Side-chain replacements in a minibinder against a Xanthomonas HAD hydrolase-like protein

The binder covers a largely nonpolar surface of this Xanthomonas HAD hydrolase-like protein, formed by a pair of strands, a neighbouring helix and the loops around them, including the N-terminal segment. It is a 75-residue minibinder that meets this surface mainly with its fourth strand and its helix. All structures and binding outcomes here are computational estimates, and none has been measured.

Target sequence: MRHYDLVIFDFDGTLADSFPWFLATINGVADEFGFHRFDVARLDEIRSLSARELMARSGLRWWRVPAVAQRMRTLMSAQIERIALFDGVAELLAQLAQAGVQLALVTSNSHANVARVLGPALLAQFRDVRCGAAVLGKRRKLRASLRACCVPAARALCVGDE

Starting binder sequence: MKVDGVEVEPIYEDGKPKASRVRLPGNLSFTIPNTEVDFPDKKTIRVKTPDGVYEEKIDKENPVLSFLKILLKIQ

In silico complex, binder last:
């Protein structure tokens, strides 16, 4: 018997190797919006921080988070060719789907960005795709994905932060 | 318990093993019920489930791949 019926993935940093792009981009946005720059020489430390911890370190006020997220999504779209899946991820996702495991995605990123990085064949393997989720509040979208896939929480794995 | 940025935390209920929390680099984590996880060597993660023991190599450059391979084996 299968240990789980559904895996719900985050996108950035989970399926997509977007962190090098983030490091190259975030300090320009910090200057634009007036929050503290990140020290890119400490990339291992920055990589280990949650979105909440990053905001706390930077001084970014919560009410500005939606605008910053939108700016980052727009910048990513303009540079989308620099974003790739982690090596081997596409093949293993296909194998999970072939084994009968449902795939879902819940992400703060835009559908356009996700679709370009995954491509149409791999995107079609996802039972449920929810984009534009709030950076600080994915819980509602996760519950919606469980309902859409008809899978109880006890039979689902969530992969990502928290 | 930690090897090459992969952290494992056993979870107990009433002193009995209940689950294992696995934390990968990049702030990725998941909790696998009814498992015990350890590291037989520096390059290998071992997951013990009621229906078998599964091993997979840890890929430092692609920890998400290591996670997905474990999922495939225990599915």
């Amino acid at each position: 018997m299968r240990h789980y019926d559904l895996v719900i993935f985050d996108f950035d940093g989970t399926l997509a190797d977007s962190f090098p792009w983030f490091l190259a981009t975030i300090n320009g946005v910090a200057d634009e919006f007036g929050f503290h720059r990140f020290d890119v020489a400490r990339l291992d430390e920055i990589r280990s921080l949650s979105a909440r911890e990053l905001m706390a370190r930077s001084g970014l006020r919560w009410w500005r988070v939606p605008a910053v997220a939108q700016r980052m999504r727009t910048l990513m779209s303009a540079q989308i060719e620099r974003i790739a899946l982690f090596d081997g991820v596409a093949e293993l996702l296909a194998q999970l789907a072939q084994a009968g495991v449902q795939l879902a995605l819940v992400t703060s990123n835009s559908h356009a960005n996700v679709a370009r990085v995954l491509g149409p064949a791999l995107l079609a393997q996802f039972r449920d795709v929810r984009c534009g989720a709030a950076v600080l509040g994915k819980r509602r979208k996760l519950r919606a994905s469980l309902r859409a896939c008809c899978v109880p929480a006890a039979r689902a794995l969530c992969v990502g932060d928290e | 318990m930690k090897v090459d940025g992969v952290e494992v935390e056993p979870i107990y209920e009433d002193g009995k093993p209940k689950a294992s929390r696995v934390r990968l680099p990049g702030n990725l984590s998941f909790t696998i019920p009814n498992t015990e996880v350890d590291f037989p060597d520096k390059k290998t993660i071992r997951v013990k489930t009621p229906d078998g023991v599964y091993e997979e190599k840890i890929d430092k450059e692609n920890p998400v791949l290591s996670f997905l391979k474990i999922l495939l084996k225990i599915q």

Each mutant is made from the parent, meaning the best design up to that point, and is compared with it. Replacements are always in the binder.

The first mutant combines S to M at position 29, I to M at 32, V to L at 64 and L to M at 72. The predicted effect is positive. On the binder strand, M29 keeps the backbone hydrogen bond to target G160 and adds contact with E162, while M32 just reaches target Y4 and L157. On the binder helix, L64 stays against target T14 and trades F86 for V159, and M72 keeps target Q95 and L96 but loses L92. The longer side chains may cover more surface, though none can be credited alone. This mutant becomes the parent.

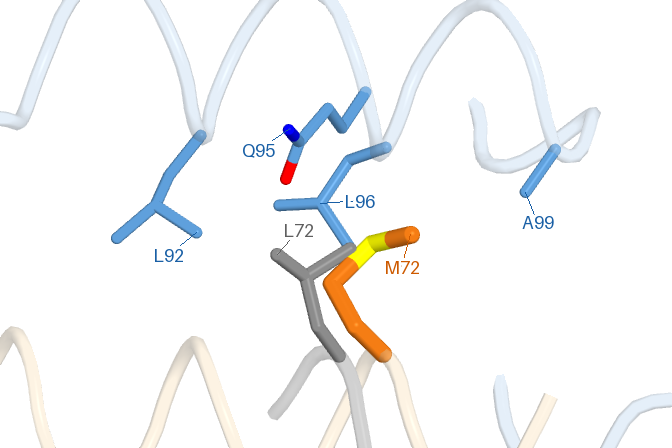
L to M at position 72 beside target L92, Q95, L96 and A99, with the old side chain gray, the new one orange and target residues blue. Dashes in these pictures mark polar contacts in a single prediction; the description keeps to bonds found in a majority of the models.

Changing M back to L at position 72 has a positive predicted effect. Both side chains rest against Q95 and L96 of the target helix, and binder Q75 now forms a hydrogen bond to target R2. Branched, less flexible leucine may sit better here, which suggests that the earlier gain came from the other three replacements. L72 is carried forward.

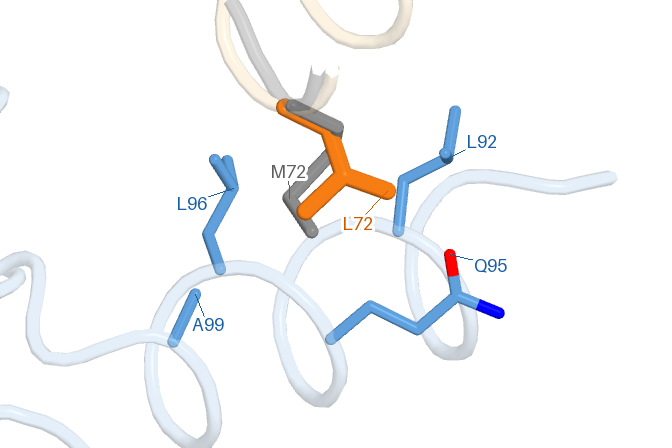
M to L at position 72, with target L92, Q95, L96 and A99.

With L to F at position 72, the predicted effect is negative. The ring leaves target Q95 and lies among Y4, V7, L96, V101 and L157, and the whole binder shifts. New contacts form with target M1 and H3, but binder L65 loses target V89 and L92, and binder N27 loses target L49. Accommodating the ring seems to cost contacts elsewhere, and the parent stays.

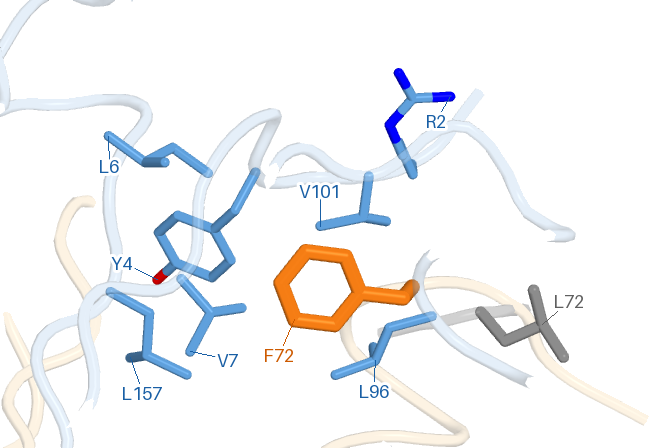
L to F at position 72, with the old binder laid onto the new pose near target Y4, V7, L96, V101 and L157.

For L to Y at position 71, also in the binder helix, the prediction is negative. Leucine lies against target Y4. Tyrosine keeps that contact, reaches V7, L96 and V101, and hydrogen bonds to the target backbone at Y4 and L6. The added contacts do not explain the loss, although a bulky ring with a polar tip may fit this nonpolar spot poorly. L71 is kept.

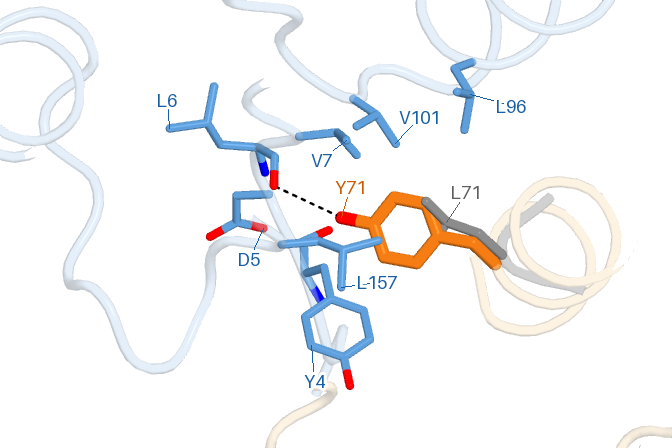
L to Y at position 71, with target Y4, L6, V7, L96 and V101.

Pairing L to Q at position 28 with M to D at 32 gives a strongly negative predicted effect. In the parent, L28 covers target T14, V159 and G160, and M32 grazes target Y4 and L157. The mutant cannot be placed reliably on the target, so its contacts are unknown. Two polar groups on a nonpolar strand face are a plausible cause, but their shares cannot be separated. Neither is kept.

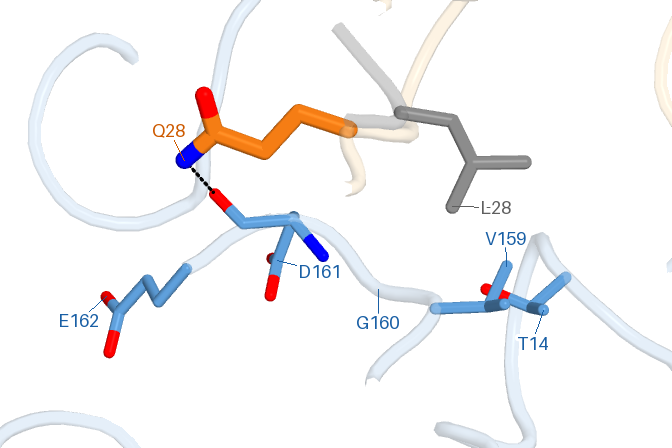
L to Q at position 28, with target T14, V159 and G160.

The next mutant carries M to E at position 32, P to R at 33, T to K at 35 and L to W at 72. Its predicted effect is strongly negative, with no dependable bound arrangement. Parent residues M32, P33 and T35 all border target Y4, with P33 lying against it and making a backbone hydrogen bond. The mutant puts three charges there and a very large ring where leucine meets the target helix. Any of these could be responsible, and all are dropped.

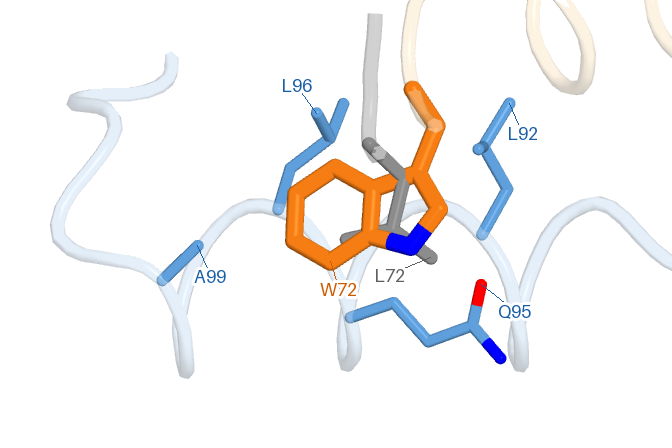
L to W at position 72, with target L92, Q95, L96 and A99.

I to M at position 74, at the end of the binder helix, has a large positive predicted effect. Isoleucine contacts target H3, whereas methionine lies against Y4, and binder P33 gains contact with target A154. A flexible, unbranched side chain with a polarizable sulfur suits an aromatic ring, and it may help the binder settle around the target's N-terminal segment. This mutant is the new parent.

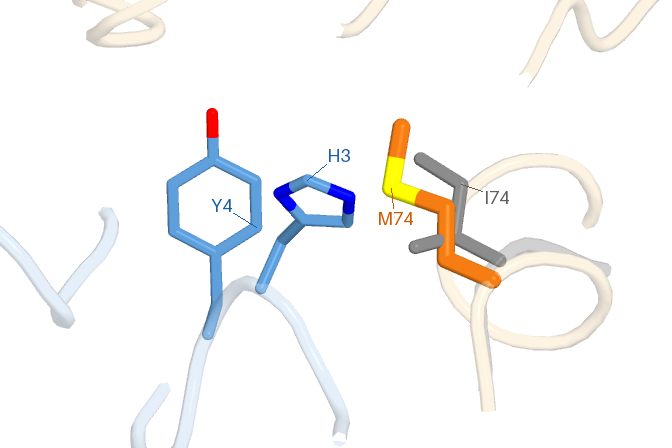
I to M at position 74, with target H3 and Y4.

When R to F at position 21, F to Y at 30, L to V at 64 and L to F at 72 are made together, the predicted effect is strongly negative. No trustworthy complex emerges. Binder R21 has no consistent target contact in the parent, but F30 and L64 both cover target V159, so the mutant adds a hydroxyl and shortens a side chain at one nonpolar spot. It also includes F72, already unfavorable alone. The parent is unchanged.

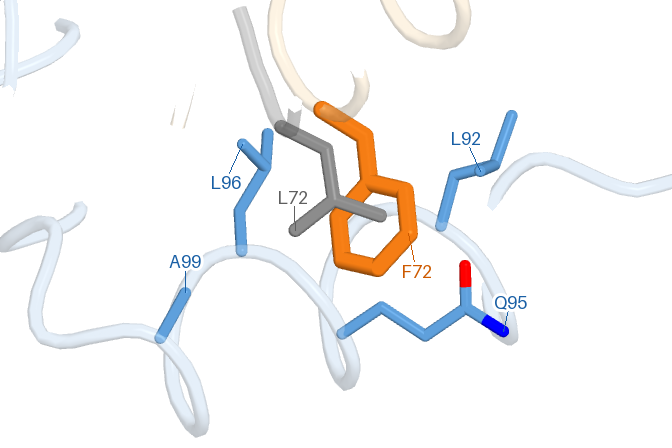
L to F at position 72, with target L92, Q95, L96 and A99.

The predicted effect of L to Q at position 71 is large and negative. Leucine touches target Y4 and L96, while glutamine keeps only Y4, adding a hydrogen bond to its backbone. Binder M74 also loses target Y4, and binder P33 loses target A154. As with tyrosine, a new hydrogen bond does not appear to pay for a polar group at this position. Leucine stays.

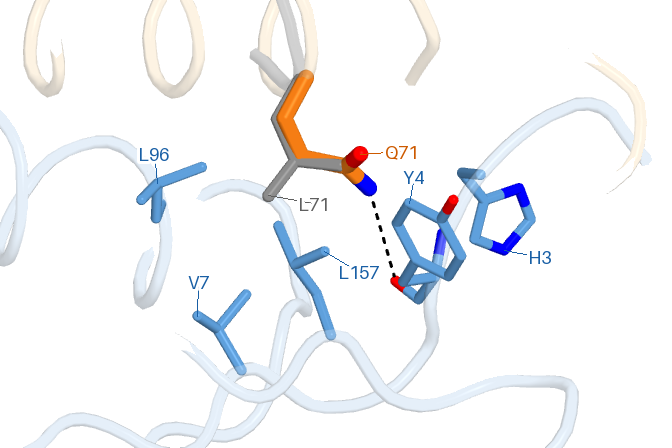
L to Q at position 71, with target H3, Y4 and L96.

Another mutant joins F to W at position 30, T to S at 49, P to H at 50 and L to Y at 72, and the predicted effect is strongly negative. Binder W30 extends from target V159 to L157, and S49 hydrogen bonds to target H3, which H50 only brushes, as proline did. Binder Y72 keeps target Q95 and L96. Elsewhere, binder L64 trades target V159 for T14, binder L68 loses target L96, and binder N27 loses target L49. The larger rings may displace their neighbours, though no single replacement is isolated. None is retained.

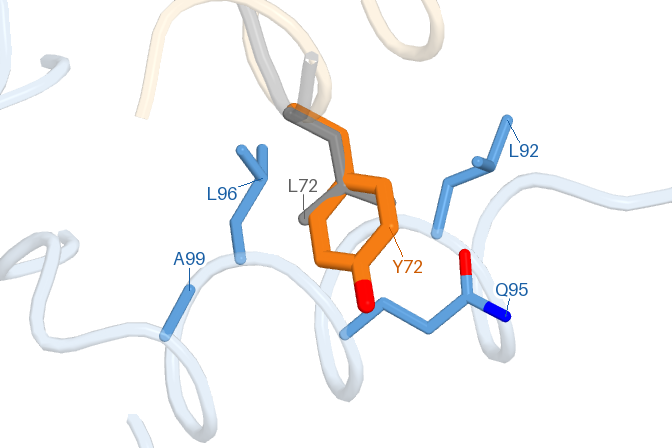
L to Y at position 72, with target L92, Q95, L96 and A99.

G to D at position 26, in a binder loop, is predicted to be about neutral. Glycine sits at the fringe of target R47 and S48, and aspartate forms a salt bridge with R47. Exposed charge pairs often gain little because water already solvates both partners, which may be the case here. The parent keeps glycine.

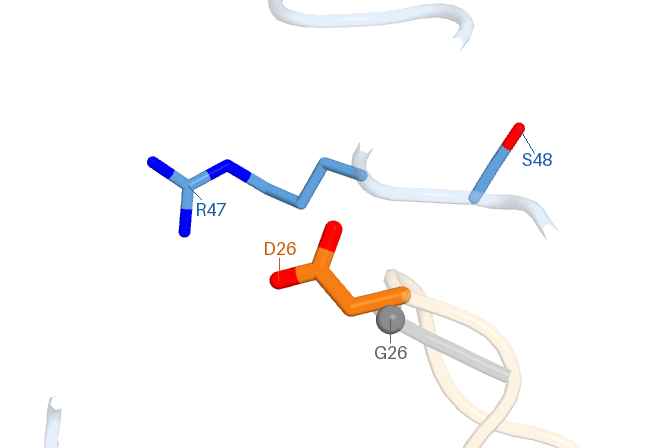
G to D at position 26, with target R47 and S48.

Replacing M with F at position 32 is negative in the prediction. Both side chains lie against target Y4 and L157, so the contacts offer no explanation. A rigid ring may adapt to that space less well than methionine, which remains in place.

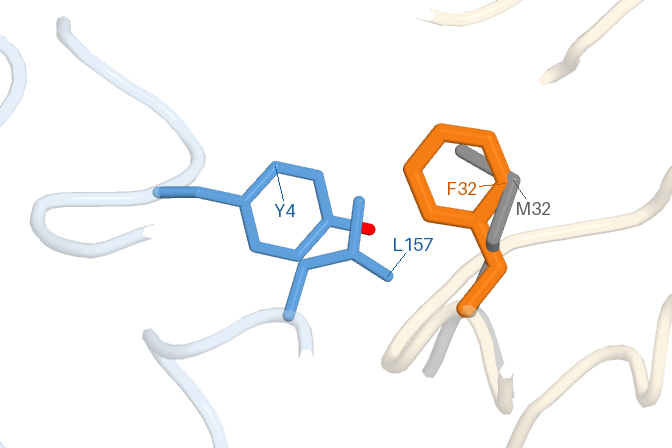
M to F at position 32, with target Y4 and L157.

For T to V at position 49 together with N to H at 62, the predicted effect is positive. Valine, on the binder's sixth strand, makes fuller contact with target H3 than threonine did. In the loop before the binder helix, asparagine only skims target F86 and V89, whereas histidine rests against T14 and F86 and hydrogen bonds to the T14 backbone. Binder T35 gains a hydrogen bond to target Y4, although binder L28 loses target V159 and G160. Either replacement could account for the gain, and both are carried forward.

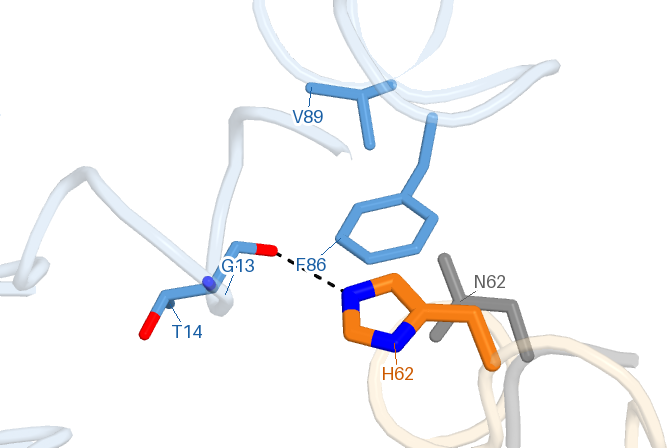
N to H at position 62, with target T14, F86 and V89.

R to K at position 21, on the binder's third strand, makes essentially no predicted difference. Neither side chain holds a consistent contact with the target, and the charge is the same. Arginine is retained.

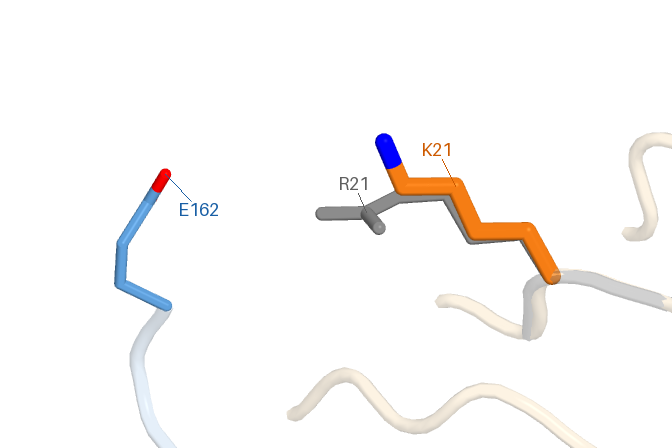
R to K at position 21, with target E162.

With L to I at position 71, the predicted effect is roughly neutral. Isoleucine keeps target Y4 and L157 and adds L96, while binder F30 gains target L157. Unlike tyrosine or glutamine, it preserves both the size and the nonpolar character of leucine, which probably explains the tolerance. The parent stands.

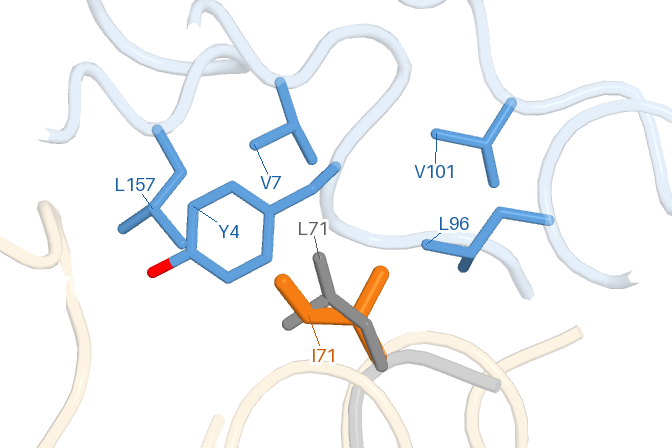
L to I at position 71, with target Y4, L96 and L157.

Combining H to N at position 62 with L to A at 65 has a negative predicted effect. Asparagine hydrogen bonds to the backbone of target D87 but gives up histidine's hold on T14 and F86. Leucine covers target V89 and L92, while alanine only just reaches D87 and L92. Binder L64 picks up target L15 and V89, but the hydrogen bond from binder T35 to target Y4 disappears. Both smaller side chains may contribute to the loss, and neither is adopted.

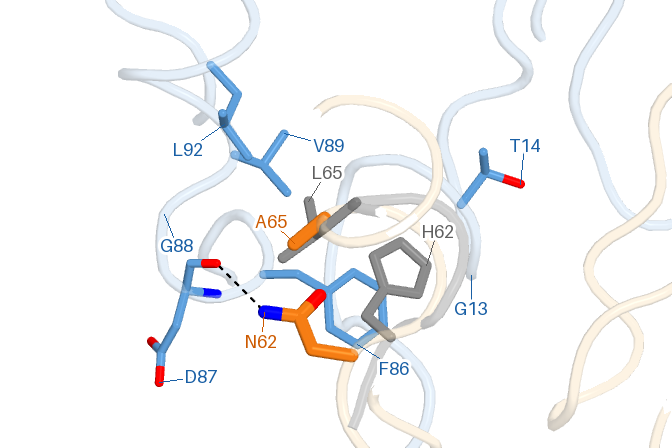
H to N at position 62 and L to A at 65, with target T14, F86, D87, V89 and L92.

The best design overall differs from the start by carrying M29, M32, V49, H62, L64 and M74. Its interface is modelled with confidence, and its predicted binding is far better than that of the starting binder.

Final binder sequence: MKVDGVEVEPIYEDGKPKASRVRLPGNLMFTMPNTEVDFPDKKTIRVKVPDGVYEEKIDKEHPLLSFLKILLKMQ

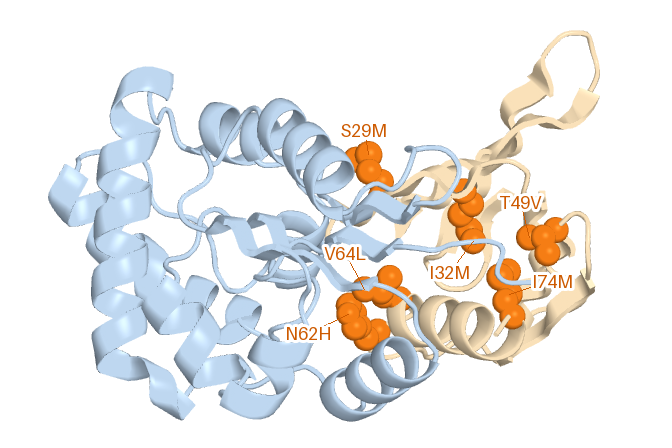
The whole final complex, with the target pale blue, the binder pale orange and the side chains that differ from the start as orange spheres.

For this target, the predictions favor a nonpolar binder strand that hydrogen bonds through the backbone at position 29 to target G160, with L28 over target T14 and F30 over target V159. Beside it, binder L64, L65, L68, L71 and L72 form an aliphatic face against the target's strands and helix. Single replacements support leucine at 72, leucine or isoleucine at 71, and methionine at 32 and 74, both next to target Y4, which binder P33 also contacts. Binder V49 by target H3 and H62 by target T14 and F86 are favored as a pair.

The predictions disfavor aromatic rings at binder positions 32, 71 and 72, and a polar side chain at 71. Polar or charged residues at 28, 32 and 33, and alanine at 65, are also suspect, though they appear only in combinations. An extra hydrogen bond or an exposed salt bridge is not enough by itself to improve predicted binding, which seems to depend more on well-fitted nonpolar side chains.